# A minibinder at the surface of a mycothiol-dependent isomerase domain

An arginine projects from a loop of the target, a mycothiol-dependent maleylpyruvate isomerase metal-binding domain-containing protein, and all three helices of a 67-residue minibinder meet it. The structures and binding effects described here are computed, and experiments might show otherwise.

Target: MTTVSVEDLARACKSVGDLLAEVRPEQWKAPTPCTEWNVREVVAHLVGMDLVFAAMIEGGPMPERGVDRLGDDPVGAYRSSSAALLAAFSGPGVLERSYRGPLGSATGAERLQIRLYDLLAHGWDLAQATQVPARLPEDVAERALAFAQAQLSSQSRTGRFAEPRPVEETAPAIDRLAGFLGRPVPPQL

Starting binder: LKFEFEGKTIKEIEEDLVKLFRENPVSEEEIEKLKKEYRKWLKEKGLPASPEEIDFLFFYLQEKAKQ

Here is the predicted structure of the unmutated complex.
Amino acid sequence: MTTVSVEDLARACKSVGDLLAEVRPEQWKAPTPCTEWNVREVVAHLVGMDLVFAAMIEGGPMPERGVDRLGDDPVGAYRSSSAALLAAFSGPGVLERSYRGPLGSATGAERLQIRLYDLLAHGWDLAQATQVPARLPEDVAERALAFAQAQLSSQSRTGRFAEPRPVEETAPAIDRLAGFLGRPVPPQL
Amino acid sequence: LKFEFEGKTIKEIEEDLVKLFRENPVSEEEIEKLKKEYRKWLKEKGLPASPEEIDFLFFYLQEKAKQ
Repeated sequence: MTTVSVEDLARACKSVGDLLAEVRPEQWKAPTPCTEWNVREVVAHLVGMDLVFAAMIEGGPMPERGVDRLGDDPVGAYRSSSAALLAAFSGPGVLERSYRGPLGSATGAERLQIRLYDLLAHGWDLAQATQVPARLPEDVAERALAFAQAQLSSQSRTGRFAEPRPVEETAPAIDRLAGFLGRPVPPQL
Repeated sequence: LKFEFEGKTIKEIEEDLVKLFRENPVSEEEIEKLKKEYRKWLKEKGLPASPEEIDFLFFYLQEKAKQ
């Protein structure tokens, strides 16, 4: 039985933040494996969802729509939103408490796991788009994959993720997670 | 379902959605259609929105309508 921790989320947040600090200015409009979104738009999604999850956990109002939170400093915006996310999940009793959302009630631990595998999948998208190594923690990716497999085998994938794509069992956990969530993962060499 | 996006601000759209949900029974199918239309409208305005963000937004708009 895999236990999630705020430290897992913190390590993933740091890895993504460090990746973003290496993105070159000309790459911010580059396409990503999320065909709807370029690099900047993926990061805007990450920032927005960090704030949504933080508001859900803390009981605050949902973040306002239509605000450009990235501005001139998308890396700083991401570091700020991920810090807010981590602060929210670090509160006493959060991981055991239930929180209502669009898919029903789930514990803070389950909410953290959902945020985590989405963050890691988008970290993979960003690494593919920029060719900056994400250095996403493999042990964290393994745990997130196990959770996503359990969650999505017992729930409909409708509108959430494309169908899983096969990836070699020997591939890195982050690649196996990306494939499970419907990304086209290149074959290993 | 009778909902207009054109000519409105985001605040007006979201306030009008709360009013729609408060005053009308809205089916799950109609809600999914509204989500897709709002997401498309936001994209045309150059504003980032994922399906997940829209799902959370609509959840809270419906909760607000119950108040």

That arginine is target R65. Nearby, the binder's third helix covers a hydrophobic patch (target M49, V52, F53 and M56) and the target's R100–P102 segment, while the loop before that helix meets target W37 and H45. Each trial makes substitutions in the reference, the best binder so far.

## The face of the third helix

Trial 1 is E53R/F56W/F59K. Binder E53 touches target M49, binder F56 covers the hydrophobic patch, and binder F59 lies along target R100–P102. As a result of these substitutions, predicted affinity drops sharply. The variant cannot be placed reliably, so no contacts explain the loss, though two new positive charges may suit this largely nonpolar surface poorly.

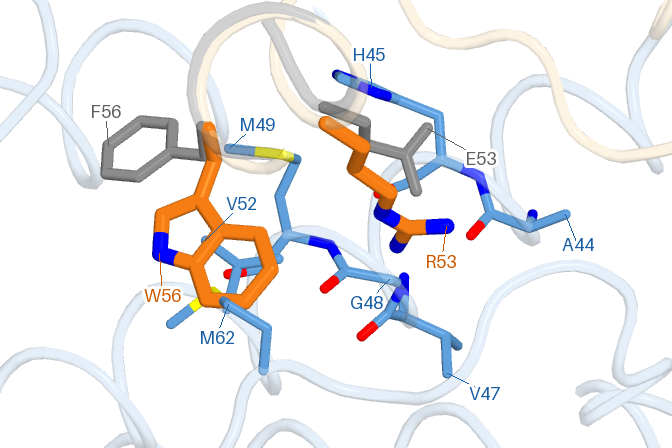
F56W and E53R overlaid on the reference pose near target H45, M49 and V52, with old side chains gray, new ones orange and target residues blue. In every panel, a dashed line is a polar contact in that particular model; the text counts only contacts that most of the models share.

Trial 2, Y38F/F59Y, removes a hydroxyl from a ring that grazes target R65 and adds one to the ring on target R100–P102. Relative to the reference, it is predicted to bind worse. Binder F38 has no steady partner, while Y59 keeps the old contacts and adds a hydrogen bond to target R100. That bond may not repay the cost of desolvating a hydroxyl, but either substitution could be responsible.

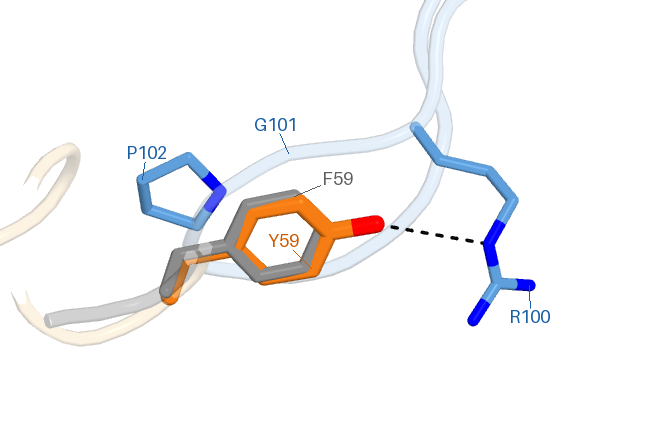
F59Y beside target R100, G101 and P102.

Trial 3 is E52L/Y60E/E63K. Binder E52 touches target M49 near the like-charged D118, binder Y60 rests on target M62, and binder E63 pairs with target R100. Modelled binding is impaired. Binder L52 and E60 keep their methionine contacts, but K63 loses the salt bridge, which may outweigh any relief of repulsion at position 52.

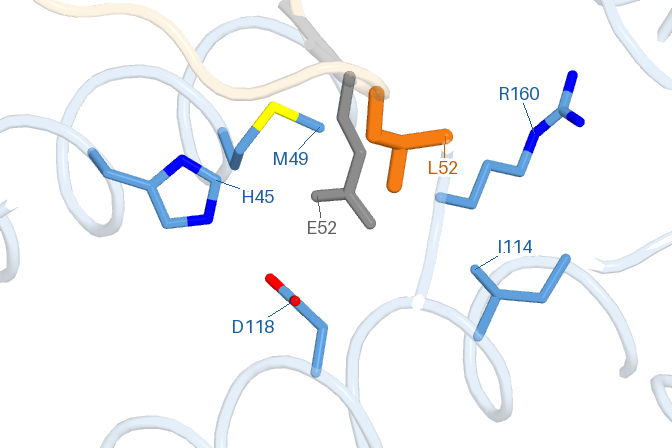
E52L near target M49, I114 and D118.

## The polar rim and the hydrophobic patch

Trial 4 is K43R/L47T/L57W. Binder K43 has no steady partner, while the two leucines touch target G66 and R65, respectively. Swapping in these residues is expected to give a stronger binder, and the variant becomes the reference. Binder R43 forms a salt bridge with target E36, binder T47 loses its contact, and binder W57 stays against target R65. Elsewhere, binder E32 pairs with target R160 and binder S50 releases target H45. The new charge pairs plausibly help, although no substitution is tested alone.

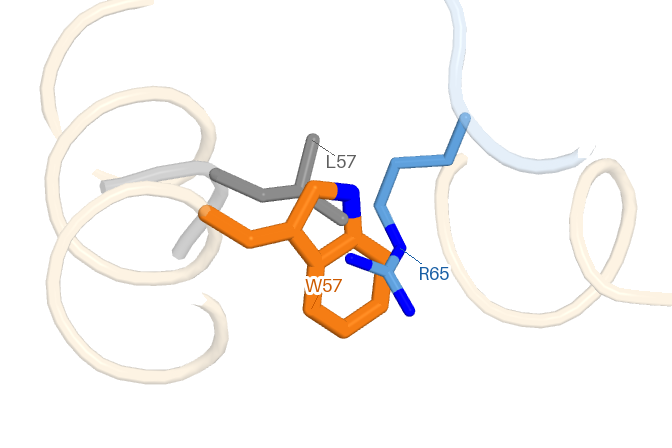
L57W beside target R65.

Trial 5, P51A/F56W, changes a proline lying against target R160 and the phenylalanine on the hydrophobic patch. In the prediction it looks like an improvement, and both substitutions are carried forward. Binder A51 only brushes target G159. Binder W56 gives up target M49 and F53, keeps V52, M56 and P102, and adds M62, G101 and R111. The larger ring may bridge the patch and the adjoining loop better. F56W also appears in trial 1, so a poor combination does not rule out each of its members.

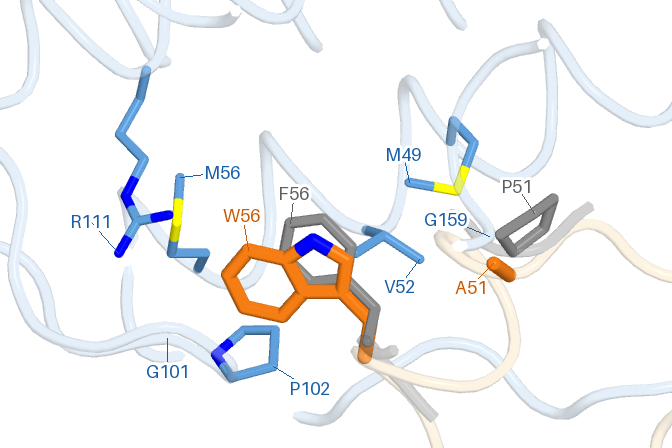
F56W and P51A with target V52, M56, P102 and G159.

## Around target R65

Trial 6 is A49L/W57A/K66M. Binder A49 lightly touches target W37 and R65, binder W57 leans on that same arginine, and binder K66 sits near the like-charged target R100. With these substitutions, computed affinity increases, and all three enter the reference. Binder L49 and A57 both contact target R65, binder E14 regains its starting salt bridge to it, and M66 has no steady partner. Binder P48 shifts from target E36 to W37 and E41. A better fit around one arginine and less repulsion at the other are both plausible reasons.

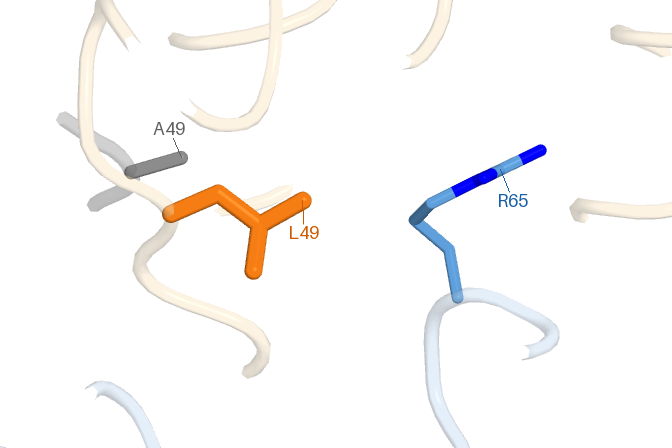
A49L beside target R65.

Trial 7, S50A/A57L/F59S, alters residues touching target W37, R65 and R100–P102, respectively. Against the reference, it is predicted to bind far worse, and no dependable arrangement of the complex emerges. The starting design accommodates leucine at 57, so suspicion falls more on losing the F59 ring, as in trial 1, though S50A may contribute.

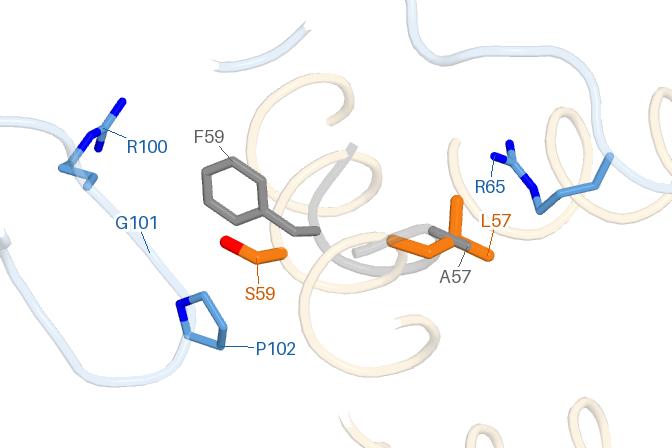
F59S and A57L with target R65 and R100–P102.

## The acidic residues facing target H45 and M49

Trial 8 is R39N/E52S/E53D. Binder R39 pairs with target E36, both glutamates touch target M49, and binder E53 also lies against target H45 and hydrogen-bonds to it. Predicted binding is severely impaired. Binder N39 loses the salt bridge, S52 hardly reaches the methionine, and D53 keeps only the hydrogen bond. The shorter side chains probably sacrifice both reach and nonpolar contact.

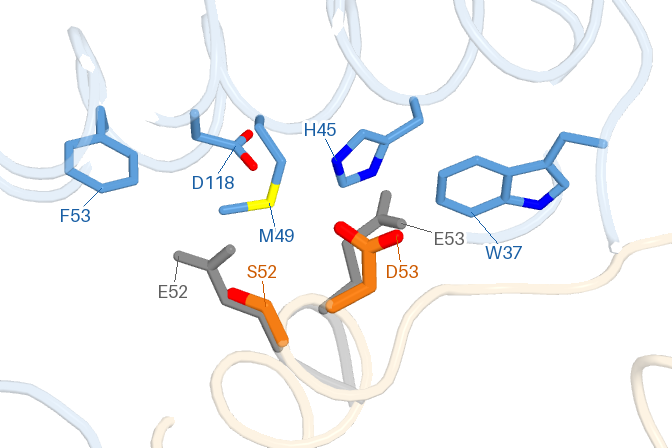
E53D and E52S near target H45, M49 and D118.

Trial 9, E14R/E53I/D55S, replaces the salt-bridge partner of target R65, the glutamate at target H45, and an aspartate touching target P102. The swap is expected to leave a much weaker binder. In a changed pose, binder R14 faces the like-charged target R65, binder I53 touches target M49 and D118, and binder S55 meets target P102 and L103. Charge reversal and the lost hydrogen bond are both likely costs.

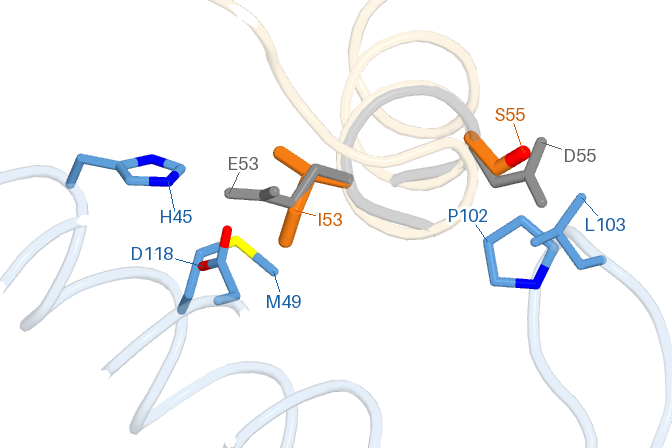
E53I and D55S near target M49, P102, L103 and D118, with the old binder overlaid on the new pose.

Trial 10, E14L/E53D, again changes the glutamates that engage target R65 and H45. The modelled mutant looks like a long step backward, and its placement is too uncertain for contacts to be read. Every variant that replaces binder E53 fares much worse, which suggests that its length and charge matter, though it never changes alone.

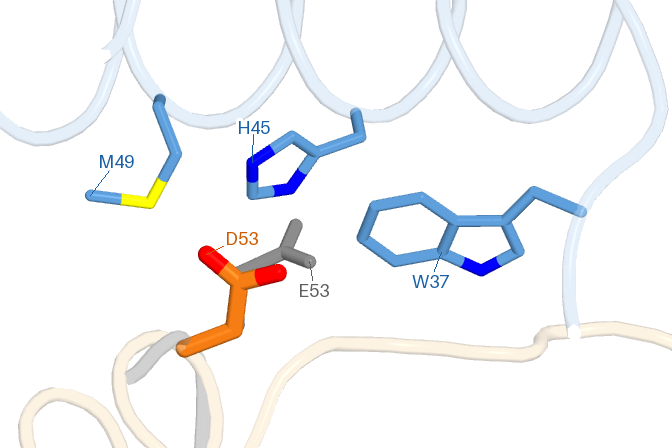
E53D overlaid on the reference pose near target W37, H45 and M49.

## The binder's loop and the adjoining helix

Trial 11, L49K/E63L, changes the leucine against target R65 and the glutamate paired with target R100. As a result, predicted affinity falls steeply. The binder sits differently, with K49 lacking a steady partner and L63 touching target M56, M62 and P102. These nonpolar contacts apparently cannot replace the interactions lost at the two arginines.

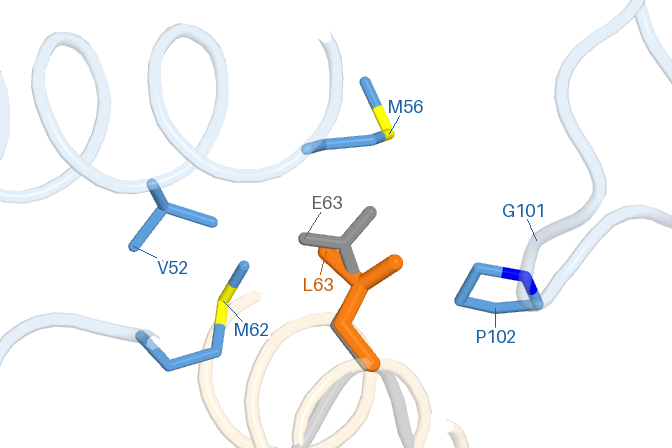
E63L near target M56, M62 and P102, with the old binder overlaid on the new pose.

Trial 12 is I10P/P48N. Binder I10 touches target R65, while binder P48 rests on target W37 and E41 and hydrogen-bonds to the tryptophan through its backbone. The variant is predicted to bind about as well as the reference, which stays unchanged. Binder P10 still touches the arginine. Binder N48 keeps both tryptophan interactions and bonds to the backbone of target E36, while binder R43 loses its salt bridge there. Gains and losses may cancel.

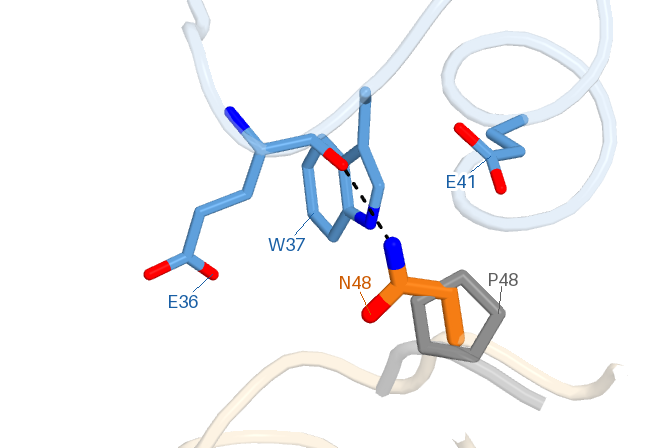
P48N with target E36, W37 and E41.

Trial 13, R39H/E52I/E63W, replaces salt-bridge partners of target E36 and R100, along with a glutamate on target M49. Computed binding is greatly impaired. The binder shifts, with H39 on target F161, its I52 on target F53, L103 and I114, and its W63 without a steady contact. The lost charge pairs probably help to orient the reference.

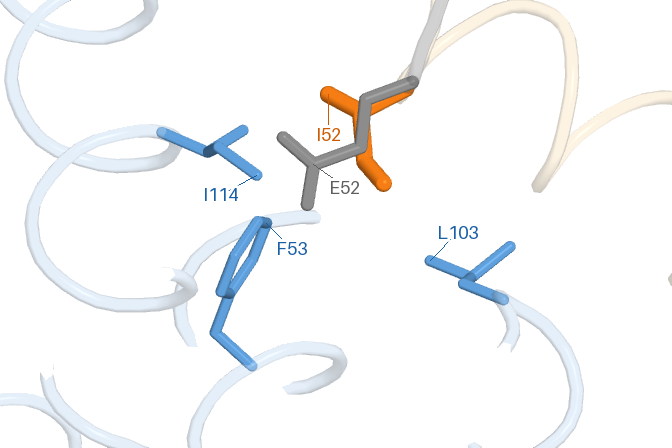
E52I with target F53, L103 and I114, with the old binder overlaid on the new pose.

Trial 14 is P48A/E52R/A57K. Binder P48 touches target W37 and E41, binder E52 lies near target D118, and binder A57 touches target R65. These substitutions are expected to weaken the binder considerably. Binder A48 keeps its neighbors but loses the backbone hydrogen bond, and R52 gains a salt bridge to target D118. Binder K57 brings positive charge against target R65, whose pairing with binder E14 disappears. That disruption may outweigh the new bridge.

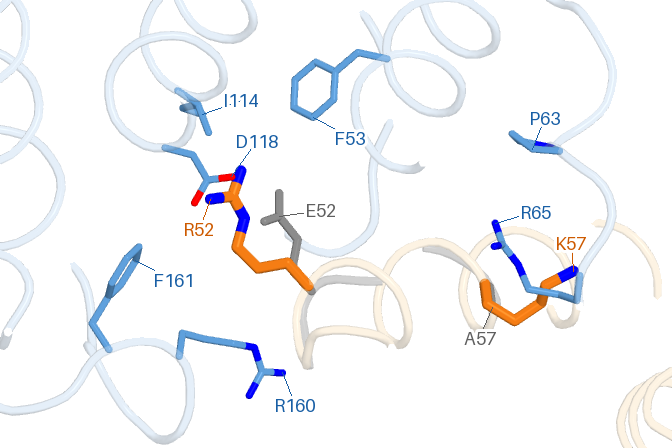
E52R and A57K with target R65, D118 and R160.

Trial 15, S50Y/Y60F, changes the serine on target W37 and the tyrosine on target M62. In the prediction it looks like a large step backward. Binder Y50 touches target W37, H45 and H122, and binder F60 touches target V52 and M62. The added contacts do not explain the loss.

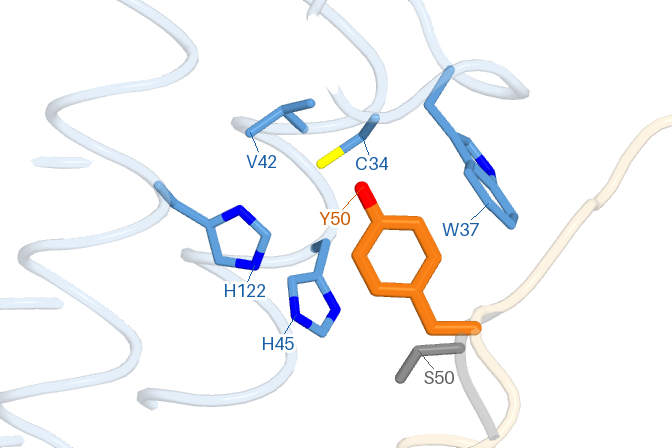
S50Y among target W37, H45 and H122.

## The interface as a whole

The best design comes from trial 6. It carries K43R/L47T/A49L/P51A/F56W/L57A/K66M relative to the start, is predicted to bind far better, and has a confidently modelled interface.

Final binder: LKFEFEGKTIKEIEEDLVKLFRENPVSEEEIEKLKKEYRKWLREKGTPLSAEEIDWAFFYLQEKAMQ

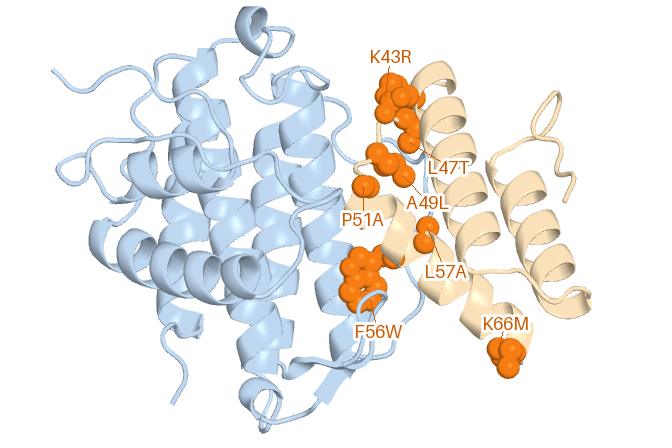
The final complex, with the target pale blue, the binder pale orange and side chains that differ from the start as orange spheres.

Because substitutions always come in groups, preferences at single positions are inferences. The predictions favor an aromatic face on the third helix: binder W56 across target V52, M56 and P102, binder F59 along target R100–P102, and binder Y60 on target M62. Around it they favor long, complementary side chains: binder E14 for target R65, binder R39 and R43 for target E36, binder E63 for target R100, and binder E53 for target H45.

Target R65 is also well served by nonpolar neighbors, such as binder L49 and A57. At target W37, the predictions favor a backbone hydrogen bond from binder position 48, whether proline or asparagine, and a small serine at 50. They disfavor positive charge beside target R65, removal of the ring at binder position 59, and trading the peripheral salt bridges for hydrophobic bulk.